# Fitting a nanobody to YhgF, swap by swap

A phenylalanine sits on a loop of the Bacillota protein YhgF, its aromatic ring right next door to a negatively charged aspartate. That mixed surface was the target for a 116-residue nanobody.

The target sequence: MRPERDPRDELPAPLLKKDVLQLEDLKSGMELQGTVRNVVDFGAFVDIGVKQDGLVHISKLTKRFVKHPLDIVSVGDIVTVWVDSVDKQKGRVSLTMLPPGE

The starting binder: QVQLQESGGGLVQAGGSLRLSCAASGNVSGIDYMGWYRQAPGKEREFVAGIYDGTGHYADSVKGRFTISRDNAKNTVYLQMNSLKPEDTAVYYCAAQYWGSYYKYWGQGTQVTVSS

A model of the two together, with the target as the first chain:
Amino acid sequence: MRPERDPRDELPAPLLKKDVLQLEDLKSGMELQGTVRNVVDFGAFVDIGVKQDGLVHISKLTKRFVKHPLDIVSVGDIVTVWVDSVDKQKGRVSLTMLPPGE
Amino acid sequence: QVQLQESGGGLVQAGGSLRLSCAASGNVSGIDYMGWYRQAPGKEREFVAGIYDGTGHYADSVKGRFTISRDNAKNTVYLQMNSLKPEDTAVYYCAAQYWGSYYKYWGQGTQVTVSS
């Protein structure tokens, strides 16, 4: 029998505005706001406050088929993203614009 | 500088198959994206297929007929083209991008001609 625990208690809290966000602070499922810095054929690079931009792959922009990422986002857009995974060895962040569980 | 060398183009009848290869050499470190684009006479270069981190993405016109894959050990990307149509006739270009960079590095292109 599992103890009474809310699964949402296992998600990281949003970072404070004044904090310097480091790559090692990022965890899967973390919700962030970011600015679209670059839109390429395979997705959008989003500045989430870490040294390197994170990538929202074209398949993670919306659930339906997307012909080109520019159909969904533009440079300068403020978007809500969730950390999908972090590759600490390469120093890279995969992001999604698909809300968790939806 | 990364250098890209395409191969595998040629003449094929409609319904046939071709496999294109693109070998990357030089500064291959940090190339996370490789893709295929094509340009028919009098038309703009258009996206065909791309691969990032093992996951392929395709233009609607080729989805289900073309398959992109990558051999990271050889720094080579492949485009398997099945059920070819005359409208697939074009010069096919390989492209690569470094992480976060808008700039694409291009190969010289390989001609694919699909006869009816």

All structures and binding outcomes here were computed, and none was measured. Numbering runs sequentially along each chain rather than following an antibody scheme.

In the starting model, binder Tyr33 and Tyr52 rested against that phenylalanine, target Phe42, while binder Tyr37 and Lys104 engaged its neighbor Asp41. From CDR3, the binder's third binding loop, Trp99 reached a target patch including Phe45, Leu55 and Arg92. A script chose the swaps, applying each set to the best design so far, called the parent.

## 1. G30Y+G100A

Binder Gly30, in CDR1, only grazed target Arg92, while Gly100 in CDR3 hydrogen-bonded through its backbone to target Asn38. The swaps appeared inconsequential for predicted binding, and the parent stayed.

Tyr30 found no steady partner. Ala100 kept the backbone bond and added contact with target Phe45, but a methyl group may have offered too little to matter.

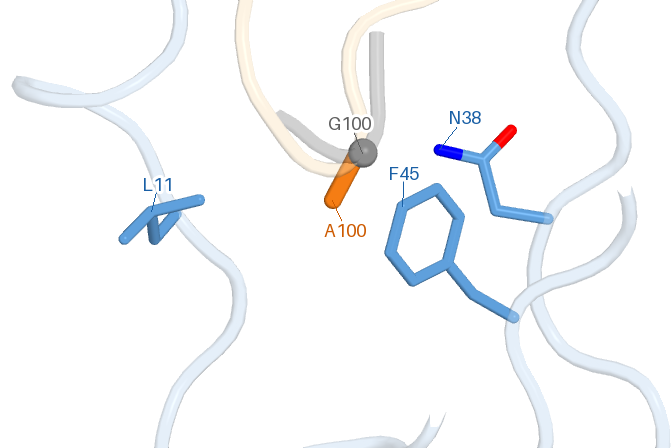
G100A near target Asn38 and Phe45, with the parent laid onto the new pose (old side chain gray, new one orange, target residues blue). Only one of the repeated predictions is pictured each time, with dashes for its possible hydrogen bonds; the text goes by what most predictions agree on, which may be fewer bonds.

## 2. Y52K+K104N

Tyr52, in the binder's CDR2, lay against target Phe42, Leu55 and His57, and Lys104 in CDR3 formed a salt bridge with target Asp41. The variant looked like a far worse predicted binder than the parent and was dropped.

It could not be placed reliably on the target. Putting a charge against a largely hydrophobic patch and removing a salt bridge could each have been costly.

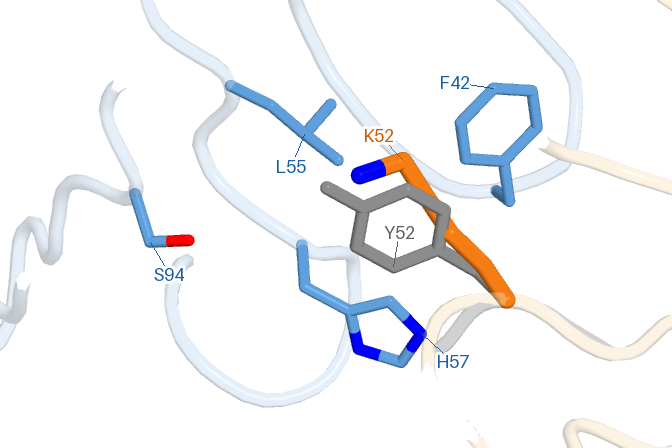
Y52K laid onto the parent's pose, beside target Phe42, Leu55 and His57.

## 3. Y33F+W99D

Binder Tyr33, in CDR1, touched target Phe42. Trp99 covered target Phe45, Gly54, Leu55 and Arg92 and hydrogen-bonded to the backbone of target Asp53. Carrying these swaps, the binder fell far short of the parent in modelled binding.

No dependable pose emerged. Phe33 lacked only a hydroxyl, so the likelier culprit was Asp99, a small charged group replacing a broad ring beside an acidic target residue.

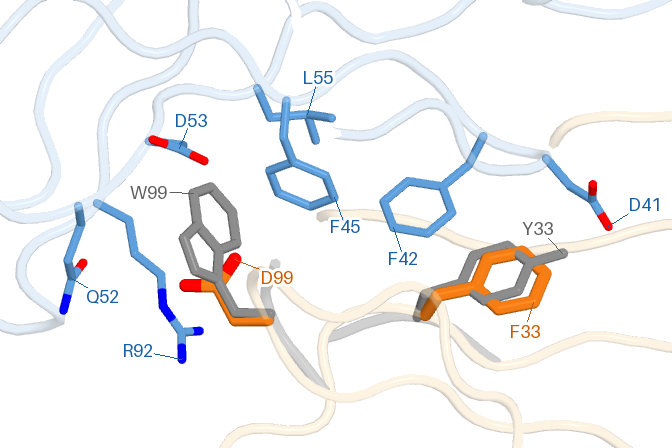
Y33F+W99D laid onto the parent's pose, with target Phe42, Phe45, Asp53, Leu55 and Arg92.

## 4. H57L+Q97K

The binder's own His57, in CDR2, leaned on target Ile58, and Gln97 in CDR3 on target Val40. The swaps appeared severely detrimental to predicted binding and were discarded.

The pose was too uncertain to read. Lysine might seem a good match for nearby target Asp41, but its charge may have been partly buried without reaching a partner. Leu57 could also have contributed.

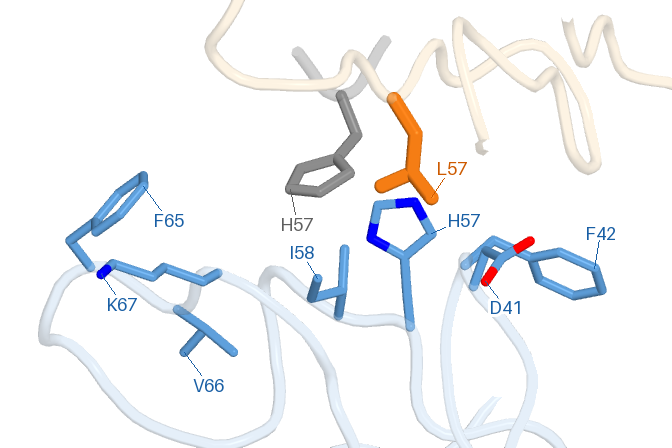
H57L with target His57, Ile58 and Phe65.

## 5. Y33H+Y102P

Binder Tyr33 sat against target Phe42, whereas Tyr102 in CDR3 merely skimmed target Asn38, Val39 and Val40. In the prediction, this variant looked like a worse binder than the parent, which remained in place.

Its contacts could not be established. Histidine may have been a poorer partner for the phenylalanine, or proline may have bent CDR3 unfavorably.

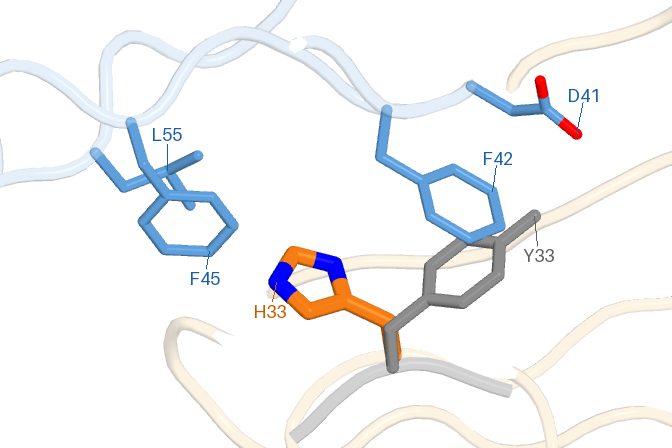
Y33H near target Asp41 and Phe42.

## 6. D32E+Y33E

In CDR1, binder Asp32 formed a salt bridge with target Arg92, and Tyr33 met target Phe42. With glutamate at both positions, the binder was predicted to underperform the parent by a wide margin.

The model settled on no clear arrangement. Glu32 preserved the charge with a longer reach, but Glu33 replaced a ring with an acid near target Asp41, plausibly trading packing for repulsion.

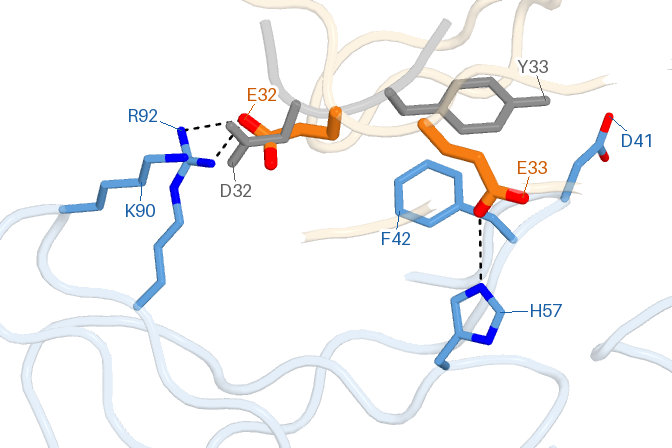
D32E+Y33E with target Asp41, Phe42 and Arg92.

## 7. G100R+Y102T

Binder Gly100 held target Asn38 through its backbone, and Tyr102 brushed the target strand from Asn38 to Val40. The swaps appeared beneficial to predicted binding, and this variant became the parent.

Arg100 kept the backbone bond, lay against target Phe45 and formed a salt bridge with target Asp53. Thr102 remained peripheral. Around target Asp41, binder Tyr33 and Gln97 gained packing while Tyr37 lost it, and Gln97 hydrogen-bonded to the aspartate's backbone. The gain could reflect arginine's contacts, a better seating allowed by the smaller threonine, or both.

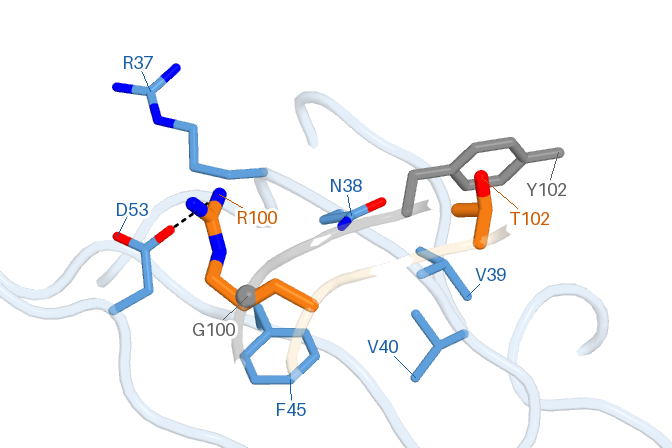
G100R+Y102T with target Asn38, Val40, Phe45 and Asp53.

## 8. R100P+T102Y

Binder Arg100 now engaged target Asn38, Phe45 and Asp53, with Thr102 at the interface's edge. The variant looked like a weaker predicted binder than its parent and was set aside.

Pro100 stayed against Asn38 and Phe45 but lost the salt bridge, and the restored Tyr102 made only glancing contact. Binder Gln97 slipped from target Asp41 toward Phe42, while Tyr37 regained its packing. Losing a polar side chain at 100, or restoring bulk at 102, may have undone the seating.

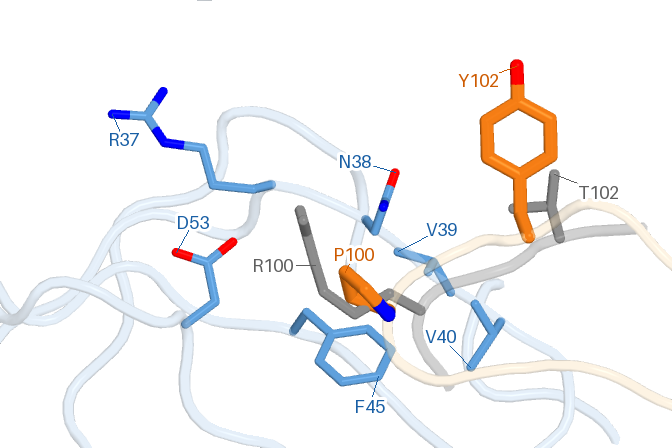
R100P+T102Y with target Asn38, Val40, Phe45 and Asp53.

## 9. Y33K+Y52N

Binder Tyr33 pressed against target Asp41 and Phe42, and Tyr52 against target Phe42, Leu55 and His57. The binder carrying these swaps trailed far behind the parent in computed binding.

There was no trustworthy pose to inspect. Removing both rings probably left Phe42 without a hydrophobic surface to nestle into, though the swaps' separate costs are unknown.

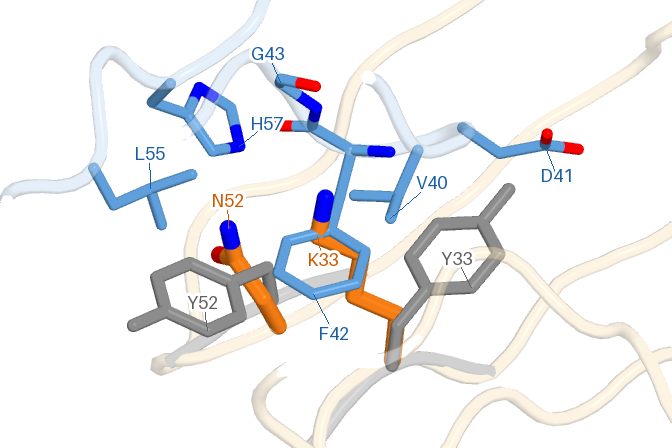
Y33K+Y52N laid onto the parent's pose, around target Asp41, Phe42, Leu55 and His57.

## 10. R100I+T102V

Binder Arg100 spanned target Asn38, Phe45 and Asp53, while Thr102 lightly touched the strand around target Val39. The swaps appeared detrimental to modelled binding, so the parent stood.

Ile100 retained the backbone bond and the Phe45 contact but had nothing to offer Asp53, and Val102 stayed marginal. Hydrophobic contact alone seemed a poor substitute for a polar group in this partly polar corner.

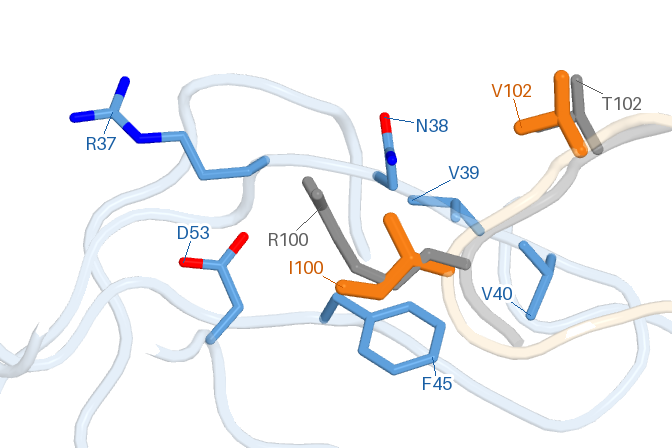
R100I+T102V beside target Asn38, Val39, Val40, Phe45 and Asp53.

## 11. D32W+S101K

Binder Asp32 paired with target Arg92, and Ser101 in CDR3 scarcely reached target Asn38 and Val40. The variant looked like a much poorer predicted binder than the parent and was not kept.

Its placement was uncertain. Tryptophan could not preserve the salt bridge, and either larger side chain may have crowded the interface.

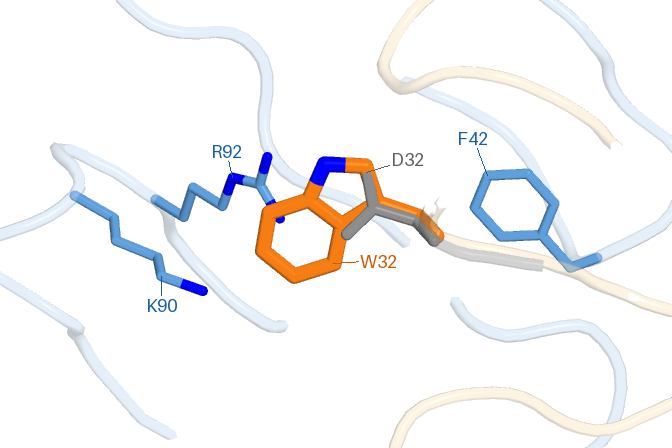
D32W laid onto the parent's pose, near target Phe42, Lys90 and Arg92.

## 12. H57T+S101V

Binder His57 rested on target Ile58, and Ser101 sat loosely by target Asn38 and Val40. With these swaps, the binder outperformed the parent in predicted binding and took its place.

Thr57 only grazed target His57 and Ile58, as Val101 did target Val40, so the contacts did not explain the gain. Both new side chains branch close to the backbone and may have steadied the local structure.

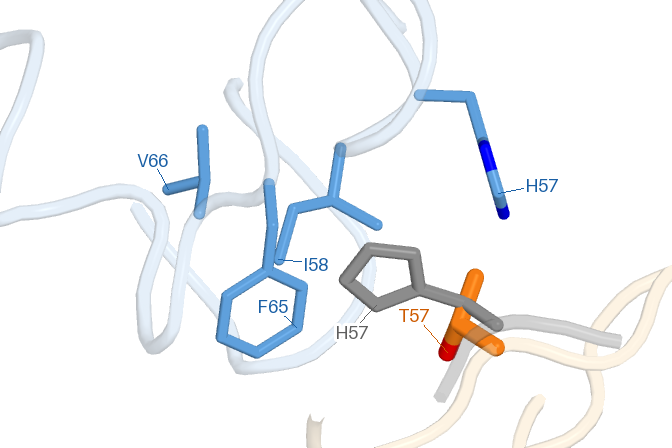
H57T beside target His57, Ile58 and Phe65.

## 13. Y98R+R100N

Binder Tyr98, in CDR3, made faint contact with target Phe42. Arg100 touched target Asn38 and Phe45 and bridged to Asp53. The swaps appeared favorable for computed binding, and both passed into the new parent.

Arg98 hardly engaged Phe42 either. Asn100 gave up the salt bridge, kept the backbone bond and Phe45 contact, and added a side-chain hydrogen bond to Asn38. The bridge was evidently dispensable. A short polar side chain may cost less to hold still than arginine, although the swap at 98 could share the credit.

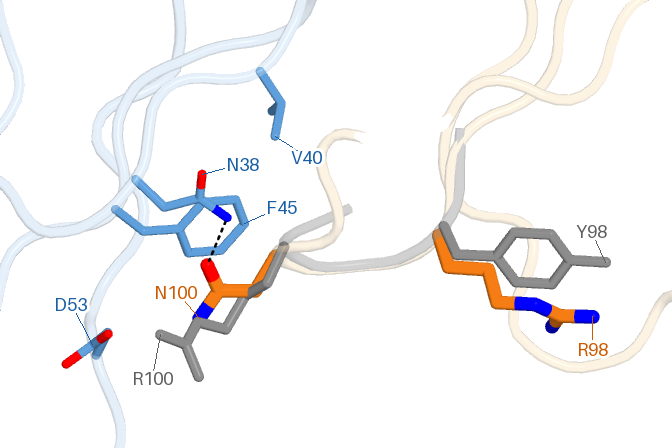
Y98R+R100N with target Asn38, Val40, Phe45 and Asp53.

## 14. A59N+N100D

Binder Ala59, in CDR2, just reached target Phe65, while Asn100 bonded to target Asn38 and touched Phe45. The variant looked like neither a better nor a worse predicted binder, so the parent was retained.

Asn59 settled against Phe65. Asp100 preserved asparagine's contacts but brought a negative charge near target Asp53. Extra packing may have offset repulsion, or neither mattered much.

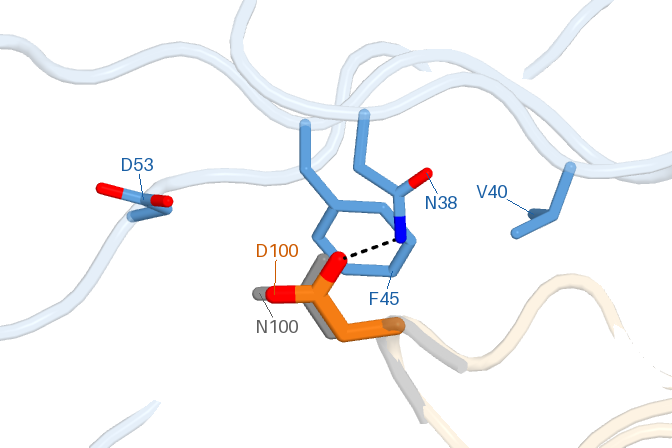
N100D near target Asn38, Phe45 and Asp53.

## 15. Y52V+R98W

Binder Tyr52 stretched across target Phe42, Leu55 and His57, while Arg98 only brushed Phe42. Carrying these swaps, the binder greatly underperformed the parent in modelled binding.

Val52 reached Phe42 alone, and Trp98 remained peripheral. Binder Tyr33 and Gln97 lost their hold on target Asp41, while Thr57 and Asn100 gained packing against target Ile58 and Asn38, respectively. Valine was probably too short to replace the ring, consistent with the other swaps at 52.

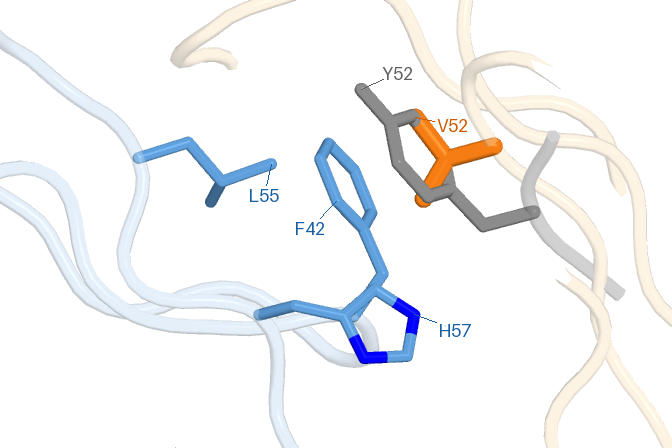
Y52V with target Phe42, Leu55 and His57.

## 16. D32N+N100Y

Binder Asp32 supplied the salt bridge to target Arg92, and Asn100 engaged target Asn38 and Phe45. The swaps appeared harmful to predicted binding and were left behind.

Neutral Asn32 scarcely touched Arg92. Tyr100 lay against target Asn38, Phe45 and Asp53, with its side-chain hydrogen bond going to Asp53 instead of Asn38, and binder Gln97 lost packing against target Asp41. The missing salt bridge may have outweighed tyrosine's broader contact, or the ring itself may have shifted the loop.

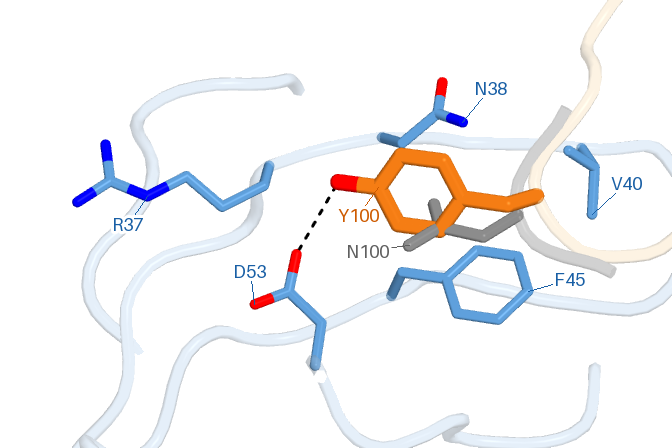
N100Y among target Asn38, Phe45 and Asp53.

## 17. Y33W+Q97H

Binder Tyr33 touched target Asp41 and Phe42, while Gln97 lay against Asp41 and hydrogen-bonded to its backbone. The variant looked like a far weaker predicted binder than the parent and was rejected.

Trp33 kept only Phe42, and His97 rested on target Val40 and Phe42. Both positions had let go of Asp41, suggesting that extra aromatic bulk could not replace a close fit around the aspartate.

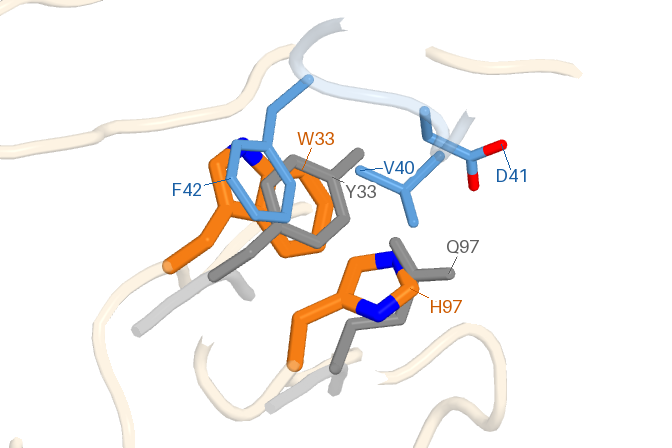
Y33W+Q97H with target Val40, Asp41 and Phe42.

## What YhgF wants from a binder

The best design was variant 13, carrying H57T+Y98R+G100N+S101V+Y102T relative to the start. It was predicted to bind far better than the starting nanobody, with a confidently modelled interface.

Its sequence: QVQLQESGGGLVQAGGSLRLSCAASGNVSGIDYMGWYRQAPGKEREFVAGIYDGTGTYADSVKGRFTISRDNAKNTVYLQMNSLKPEDTAVYYCAAQRWNVTYKYWGQGTQVTVSS

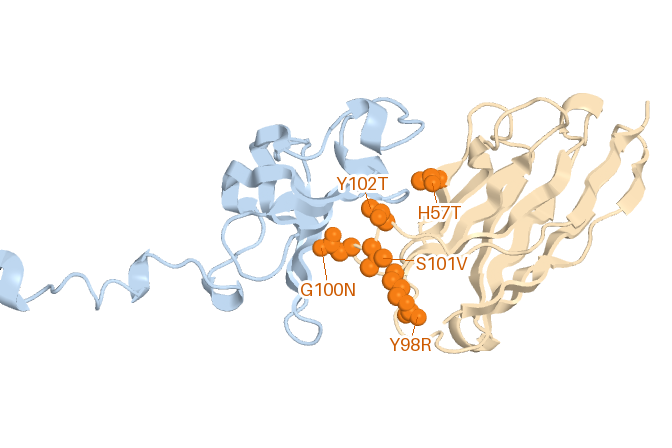
The final complex, with the target pale blue, the binder pale orange and side chains that differ from the start as orange spheres.

Because swaps came in pairs, lessons about single positions remain inferences. The predictions favor an aromatic core: binder Tyr33 and Tyr52 around target Phe42, and Trp99 across target Phe45, Leu55 and Arg92. They also favor keeping partners for the target's charges, with binder Asp32 facing Arg92, and binder Tyr37, Gln97 and Lys104 surrounding Asp41. Binder framework residues Asp60 and Lys63 lay against target Phe65 but were never varied.

The predicted gains came around that core. At binder position 100, the models favor a polar side chain that touches target Phe45 while bonding to a neighbor, as asparagine did with target Asn38. Compact threonine or valine suited the lightly engaged binder positions 57, 101 and 102, and arginine was accommodated at 98. The predictions argue against replacing the core rings, removing the acid at 32, settling for a purely hydrophobic residue at 100, or loosening the binder's hold on target Asp41.